Side-chain changes in a minibinder against HypA

The target was HypA, a nickel metallochaperone of hydrogenase maturation, from a Euryarchaeota archaeon. Its site comprised an N-terminal stretch, a helix with its preceding loop, and a later loop.

Target sequence: MYKIATEEMAVVAIRNVFAKHRTIASQRLLKSLVDKEMEEGGEPYKIAEKRLRFLTLDNGIATVLIEYRESETKRAISMCPVCGARLKRARNMTVFGGTVTLGYNCPSCGYNTGARRRVPVKYTFIRRK

Starting binder, 63 residues in three helices: NKEPMYLYRAFMAIFEKAKGILSEEELFAMYDEFEKRFDEAEDDEDYAALSAFIQELRKEFLN

Every structure, gain, loss and neutral effect described here was computed, not measured. Each variant was made from, and compared with, the best design so far.

(1) D43L replaced a binder loop aspartate that formed a salt bridge with target R75. The variant was expected to be a much weaker binder and was dropped. Leucine hardly reached R75, the binder shifted, and its D32 lost a bridge to target K46. The charge pair probably helped to position the loop.

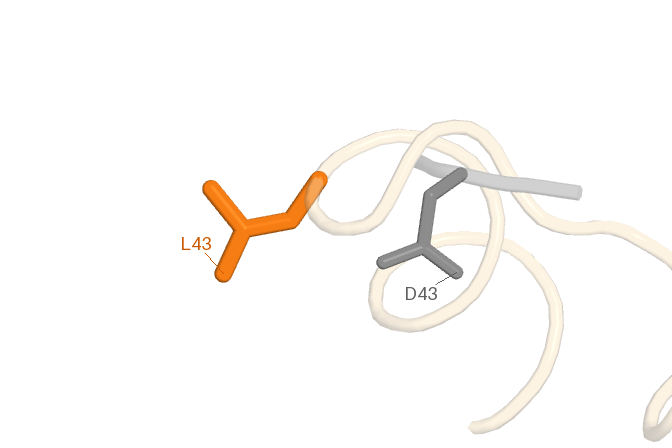
D43L, with the old binder overlaid on the new pose, the old side chain gray and the new orange; target residues, blue in close-ups, are too distant to appear. Throughout, dashed lines are the polar contacts of just the one model drawn; the text follows the consensus of the predictions, so the two can differ.

(2) E35R, A41L, E42R and E45K came together. Binder E35 and E45 had paired with target K46 and R75, A41's backbone bonded to target K50, and E42 was peripheral. A much weaker binder was expected, and the changes were discarded. No reliable complex emerged. Positive charges facing K46 and R75 plausibly caused repulsion.

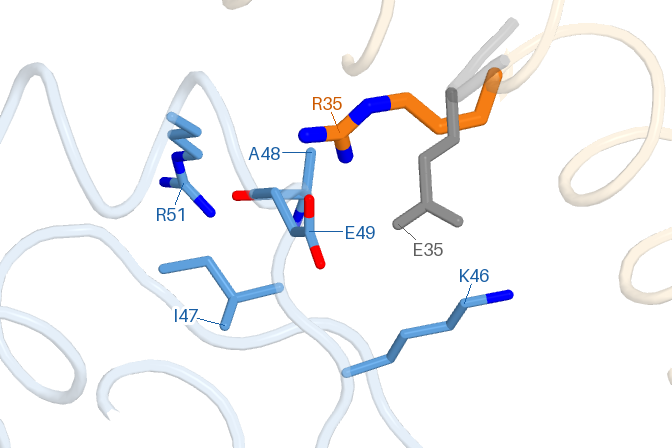
E35R overlaid on the earlier pose, with target K46, A48, E49 and R51.

(3) M5L, M12H, E16A and I54V were combined. In binder helix 1, M5 had rested against target R51, F54 and L55, and M12 against target I4; the other two lacked lasting contacts. This variant was expected to be a stronger binder, and all four changes were kept. L5 met target F54, L55 and D58, H12 made only glancing contacts, and binder R9 gained a bridge to D58. Leucine may suit this largely nonpolar patch, though its contribution was not isolated.

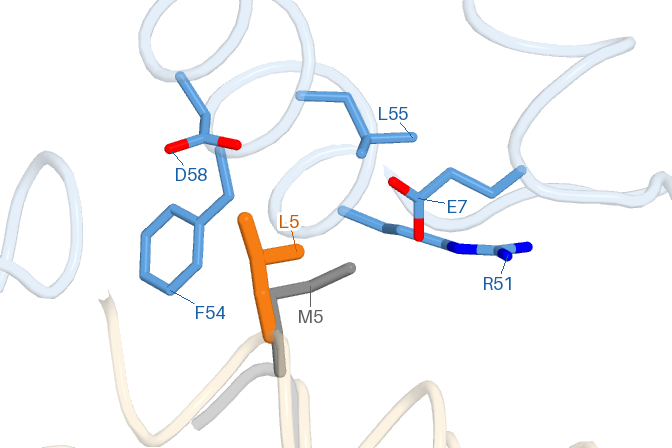
M5L with target R51, F54, L55 and D58.

(4) P4L replaced the proline at the start of binder helix 1, which touched target F54, M79 and G84. The result was expected to be a weaker binder and was set aside. Leucine kept the same partners, while binder K2 lost target G84 and binder E3 gained a bridge to target R86. These contacts did not explain the decline.

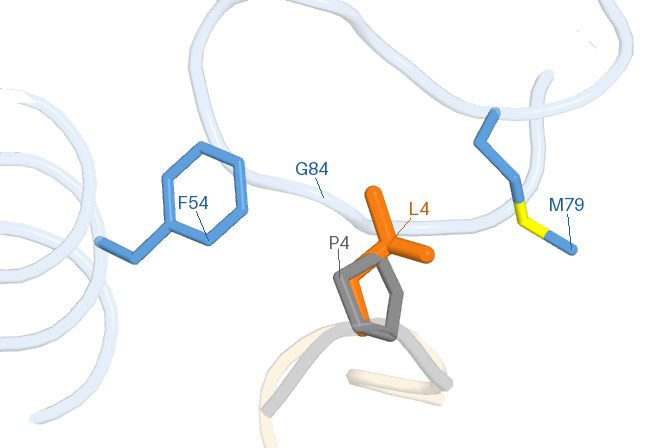
P4L with target F54, M79 and G84.

(5) E42D shortened a binder loop residue that grazed target I77. Expected binding was about the same, and the change was not adopted. Aspartate only brushed target I77 and P81, suggesting that side-chain length mattered little here.

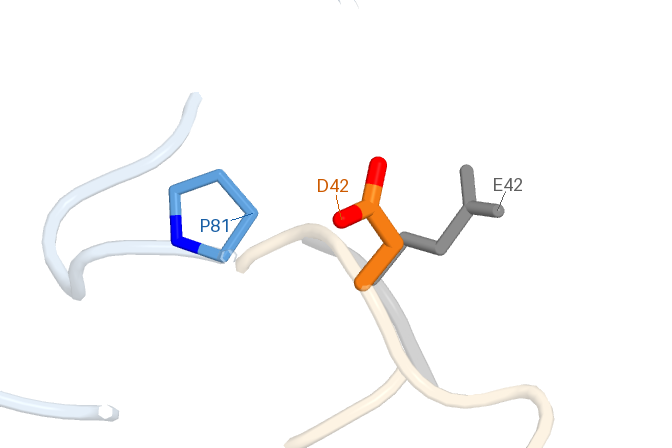
E42D with target P81.

(6) D44F altered binder helix 3, where aspartate lay along target A76, I77 and S78 and hydrogen-bonded to A76 and S78. The variant was expected to bind comparably and was not retained. Phenylalanine merely skimmed target S78 and M79. New contacts, including a bridge from binder E3 to target R86, may have offset the lost bonds.

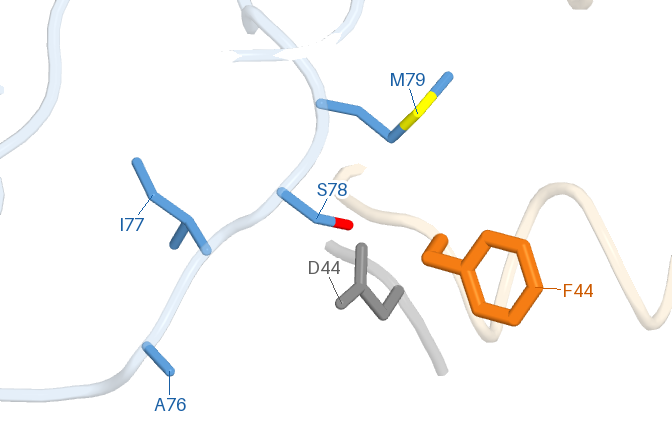
D44F with target A76, I77, S78 and M79.

(7) E3N changed a residue in the binder's N-terminal loop that touched target M79. A stronger binder was expected, and it became the best design so far. Asparagine hydrogen-bonded to the backbone of target C83 and lay against G84, although binder K2 lost its bridge to target D58. A short, neutral amide probably suited this exposed backbone better than a carboxylate.

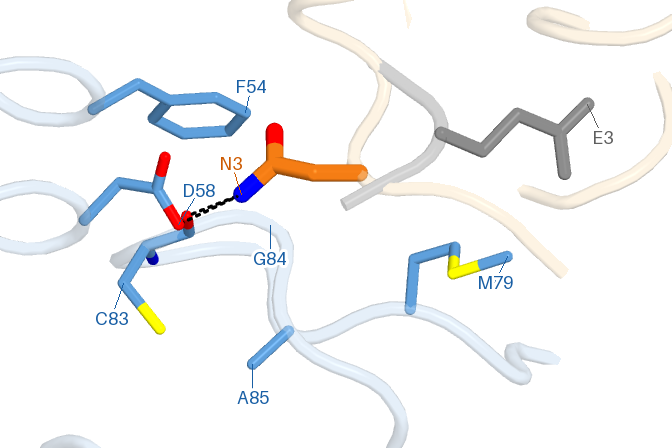
E3N with target D58, M79, C83 and G84.

(8) P4M, L5Y and Y31F were made together. Binder P4 had contacted target F54, M79 and G84, L5 target F54, L55 and D58, and Y31 target I4. The combination was expected to be a much weaker binder and was abandoned. M4 added a backbone bond to G84, Y5 hydrogen-bonded to target R51 and F31 kept I4, but binder N3 lost its bond to target C83. Tyrosine's bulk may have disturbed the binder's N-terminal end.

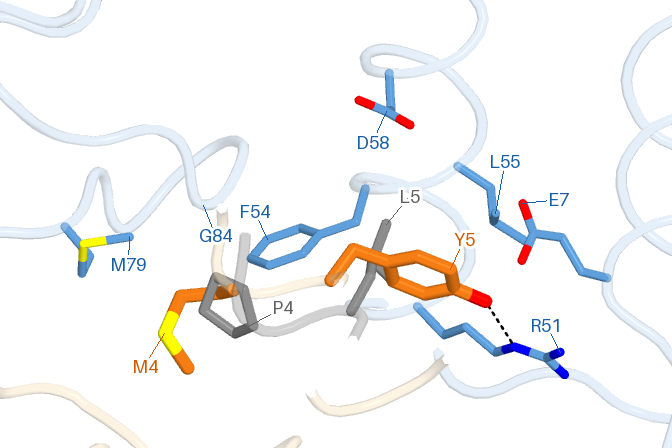
L5Y and P4M with target R51, F54, L55, M79 and G84.

(9) P4L was combined with D39I and Y47W. Binder P4 had sat against target F54, M79 and G84, D39 had grazed target A48 and K50, and Y47 had hydrogen-bonded to K50. The variant was expected to be a stronger binder, and all three changes were carried forward. L4 added a backbone bond to G84, I39 covered A48 and bonded through its backbone to K50, and W47 lay against K50. Added nonpolar contact may have helped. Since P4L alone had fared worse, its partners or the intervening E3N probably mattered.

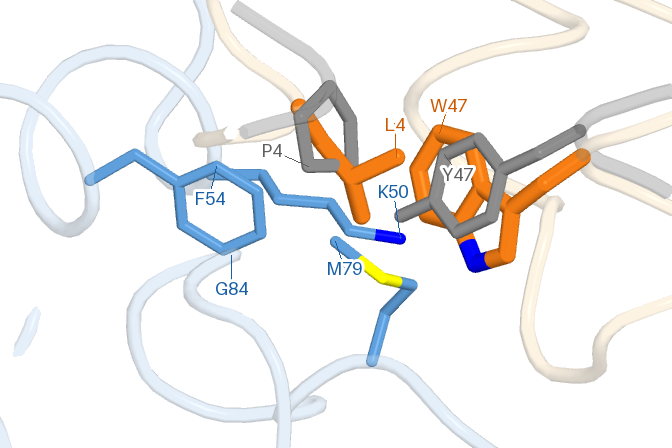
P4L and Y47W with target K50, F54, M79 and G84.

(10) L4Y, L5E and H12D changed binder helix 1, where both leucines touched target F54 and H12 lightly touched target I4, A5 and R51. Expectation shifted to a much weaker binder, so none was kept. Y4 bonded to the F54 backbone but left target M79 and G84, E5 approached target E7, and D12 held no contact. Lost nonpolar contact and like-charge repulsion were plausible causes.

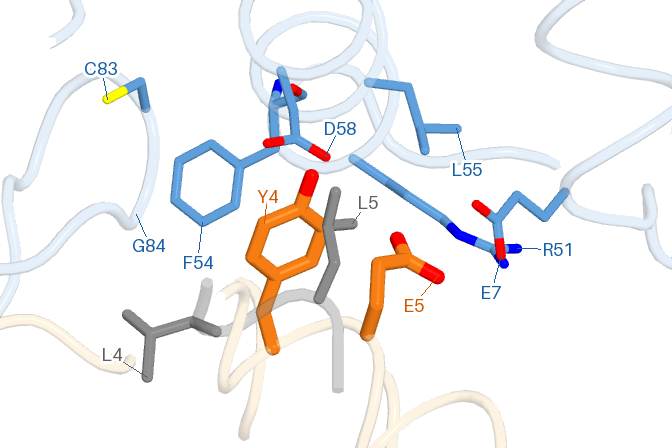
L4Y and L5E with target E7, F54, L55 and G84.

(11) L5M, F38L, I39T and D44E spanned all three binder helices. The old residues had contacted, respectively, the target's F54–D58 patch, K50 and F54, A48 and K50, and A76–S78. This variant was expected to be a much weaker binder and was discarded. It could not be placed reliably. Smaller side chains at 38 and 39 may have loosened the interface's center, but no change could be singled out.

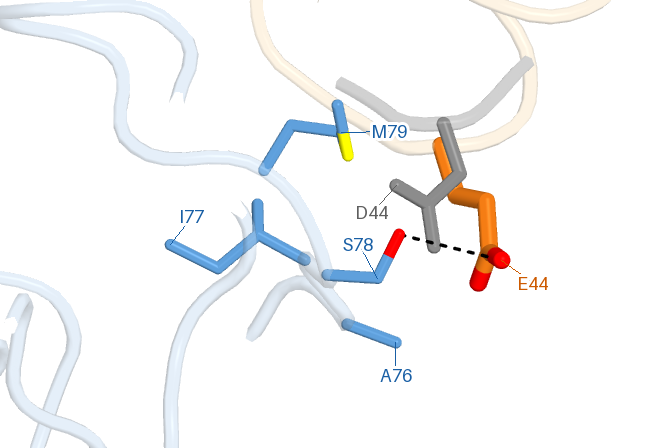
D44E with target A76, I77, S78 and M79.

(12) E35K reversed a charge in binder helix 2 that paired with target K46 beside A48. The outcome was an expected much weaker binder, and glutamate stayed. No dependable arrangement was found. As with E35R in variant 2, repulsion from K46 was the likely reason, here supported by a lone change.

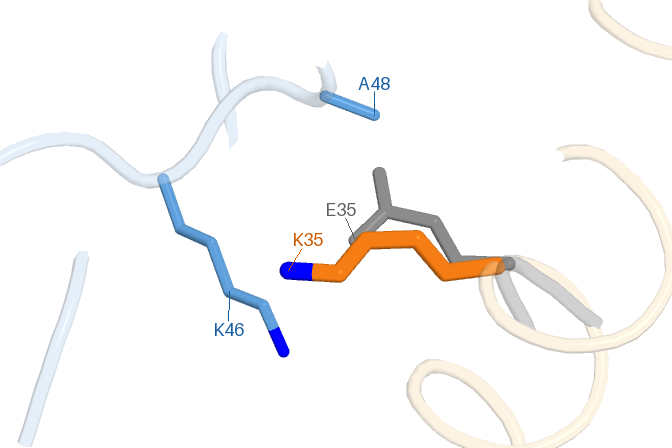
E35K overlaid on the earlier pose, with target K46 and A48.

(13) K2Y replaced a binder lysine that by then only skimmed target M79 and G84. Expected binding was essentially unchanged, and lysine stayed. Tyrosine settled against M79, but this contact at the chain's end apparently added little.

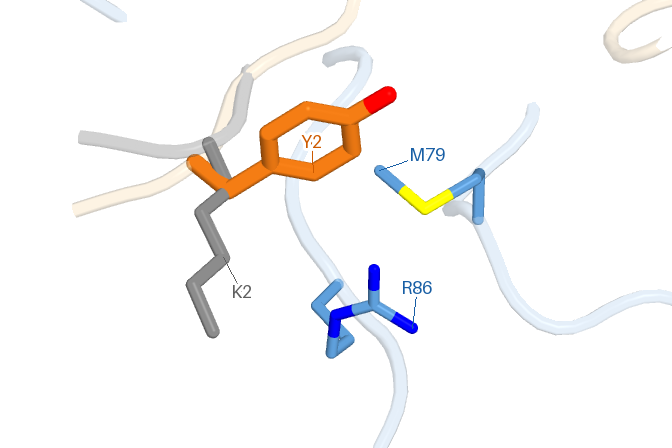
K2Y with target M79 and R86.

(14) E24T, A41P and E42N were combined. Binder E24 had no lasting contact, A41's backbone bonded to target K50, and E42 grazed target I77. A much weaker binder was expected, and the set was dropped. The modelled complex was unreliable. Proline may have distorted the loop receiving K50, although this was not tested alone.

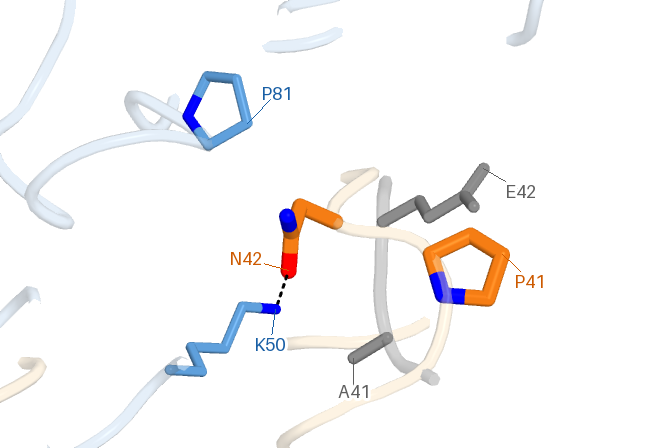
E42N and A41P with target K50 and P81.

(15) L4Y and H12D were paired with F28N and A41M. Binder L4 had touched target F54, M79 and G84, H12 little, F28 target M1, Y2 and I4, and A41 target K50. The variant was expected to be a weaker binder and was not kept. Y4 again left M79 and G84, N28 lost I4 but bonded to Y2's backbone, and M41 retained the K50 bond. Binder N3 lost target C83, as in variant 10, suggesting that tyrosine unsettled this end.

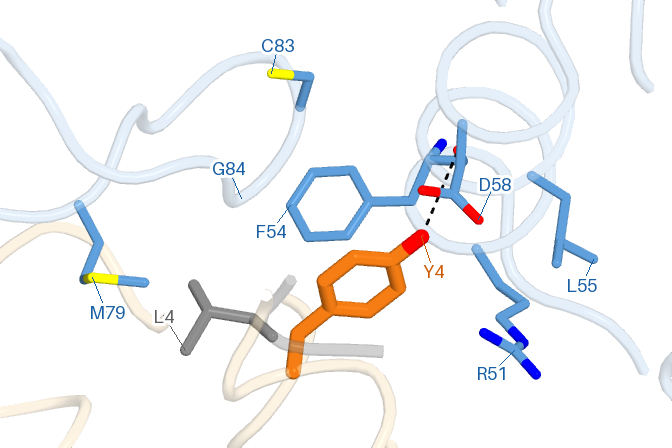
L4Y with target F54, M79, C83 and G84.

(16) L4R, F15L and F28Y replaced binder residues touching, respectively, target F54, M79 and G84, target I4, and target M1, Y2 and I4. Together they were expected to give a weaker binder and were left out. R4 lost F54 and L15 scarcely reached I4, while Y28 added a bond to Y2's backbone. Reduced nonpolar contact probably outweighed the new hydrogen bonds.

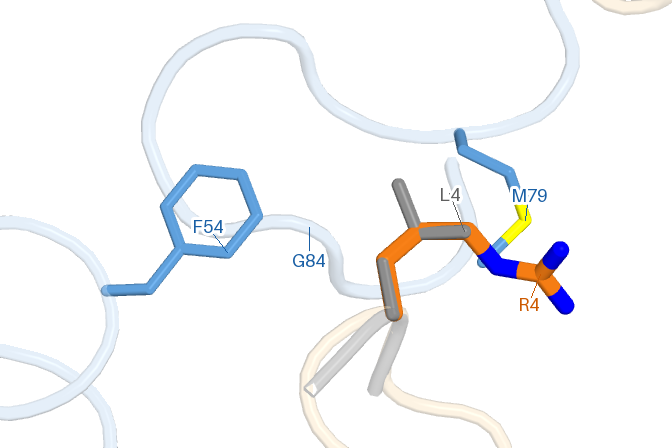
L4R with target F54, M79 and G84.

The best design overall was variant 9, carrying E3N, P4L, M5L, M12H, E16A, D39I, Y47W and I54V. It was expected to be a much stronger binder than the start.

Final sequence: NKNLLYLYRAFHAIFAKAKGILSEEELFAMYDEFEKRFIEAEDDEDWAALSAFVQELRKEFLN

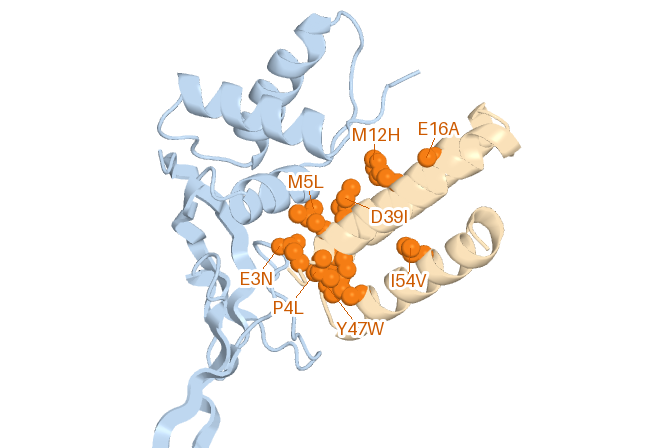
The final complex, with the target pale blue, the binder pale orange and changed side chains as orange spheres.

The predictions favored acidic binder residues at 35 and 43, facing target K46 and R75, and asparagine at 3, bonding to the target's C83 backbone. With support only from combined changes, they favored leucines at binder 4 and 5 against target F54, phenylalanines at 15 and 28 over target I4, and F38, I39 and W47 around target K50, which also bonded to the binder's backbone. Binder positions 2, 42 and 44 tolerated the single changes tried. The predictions disfavored a positive charge at 35 and leucine at 43 and, less certainly, tyrosine or charged residues at 4 and 5, and proline at 41.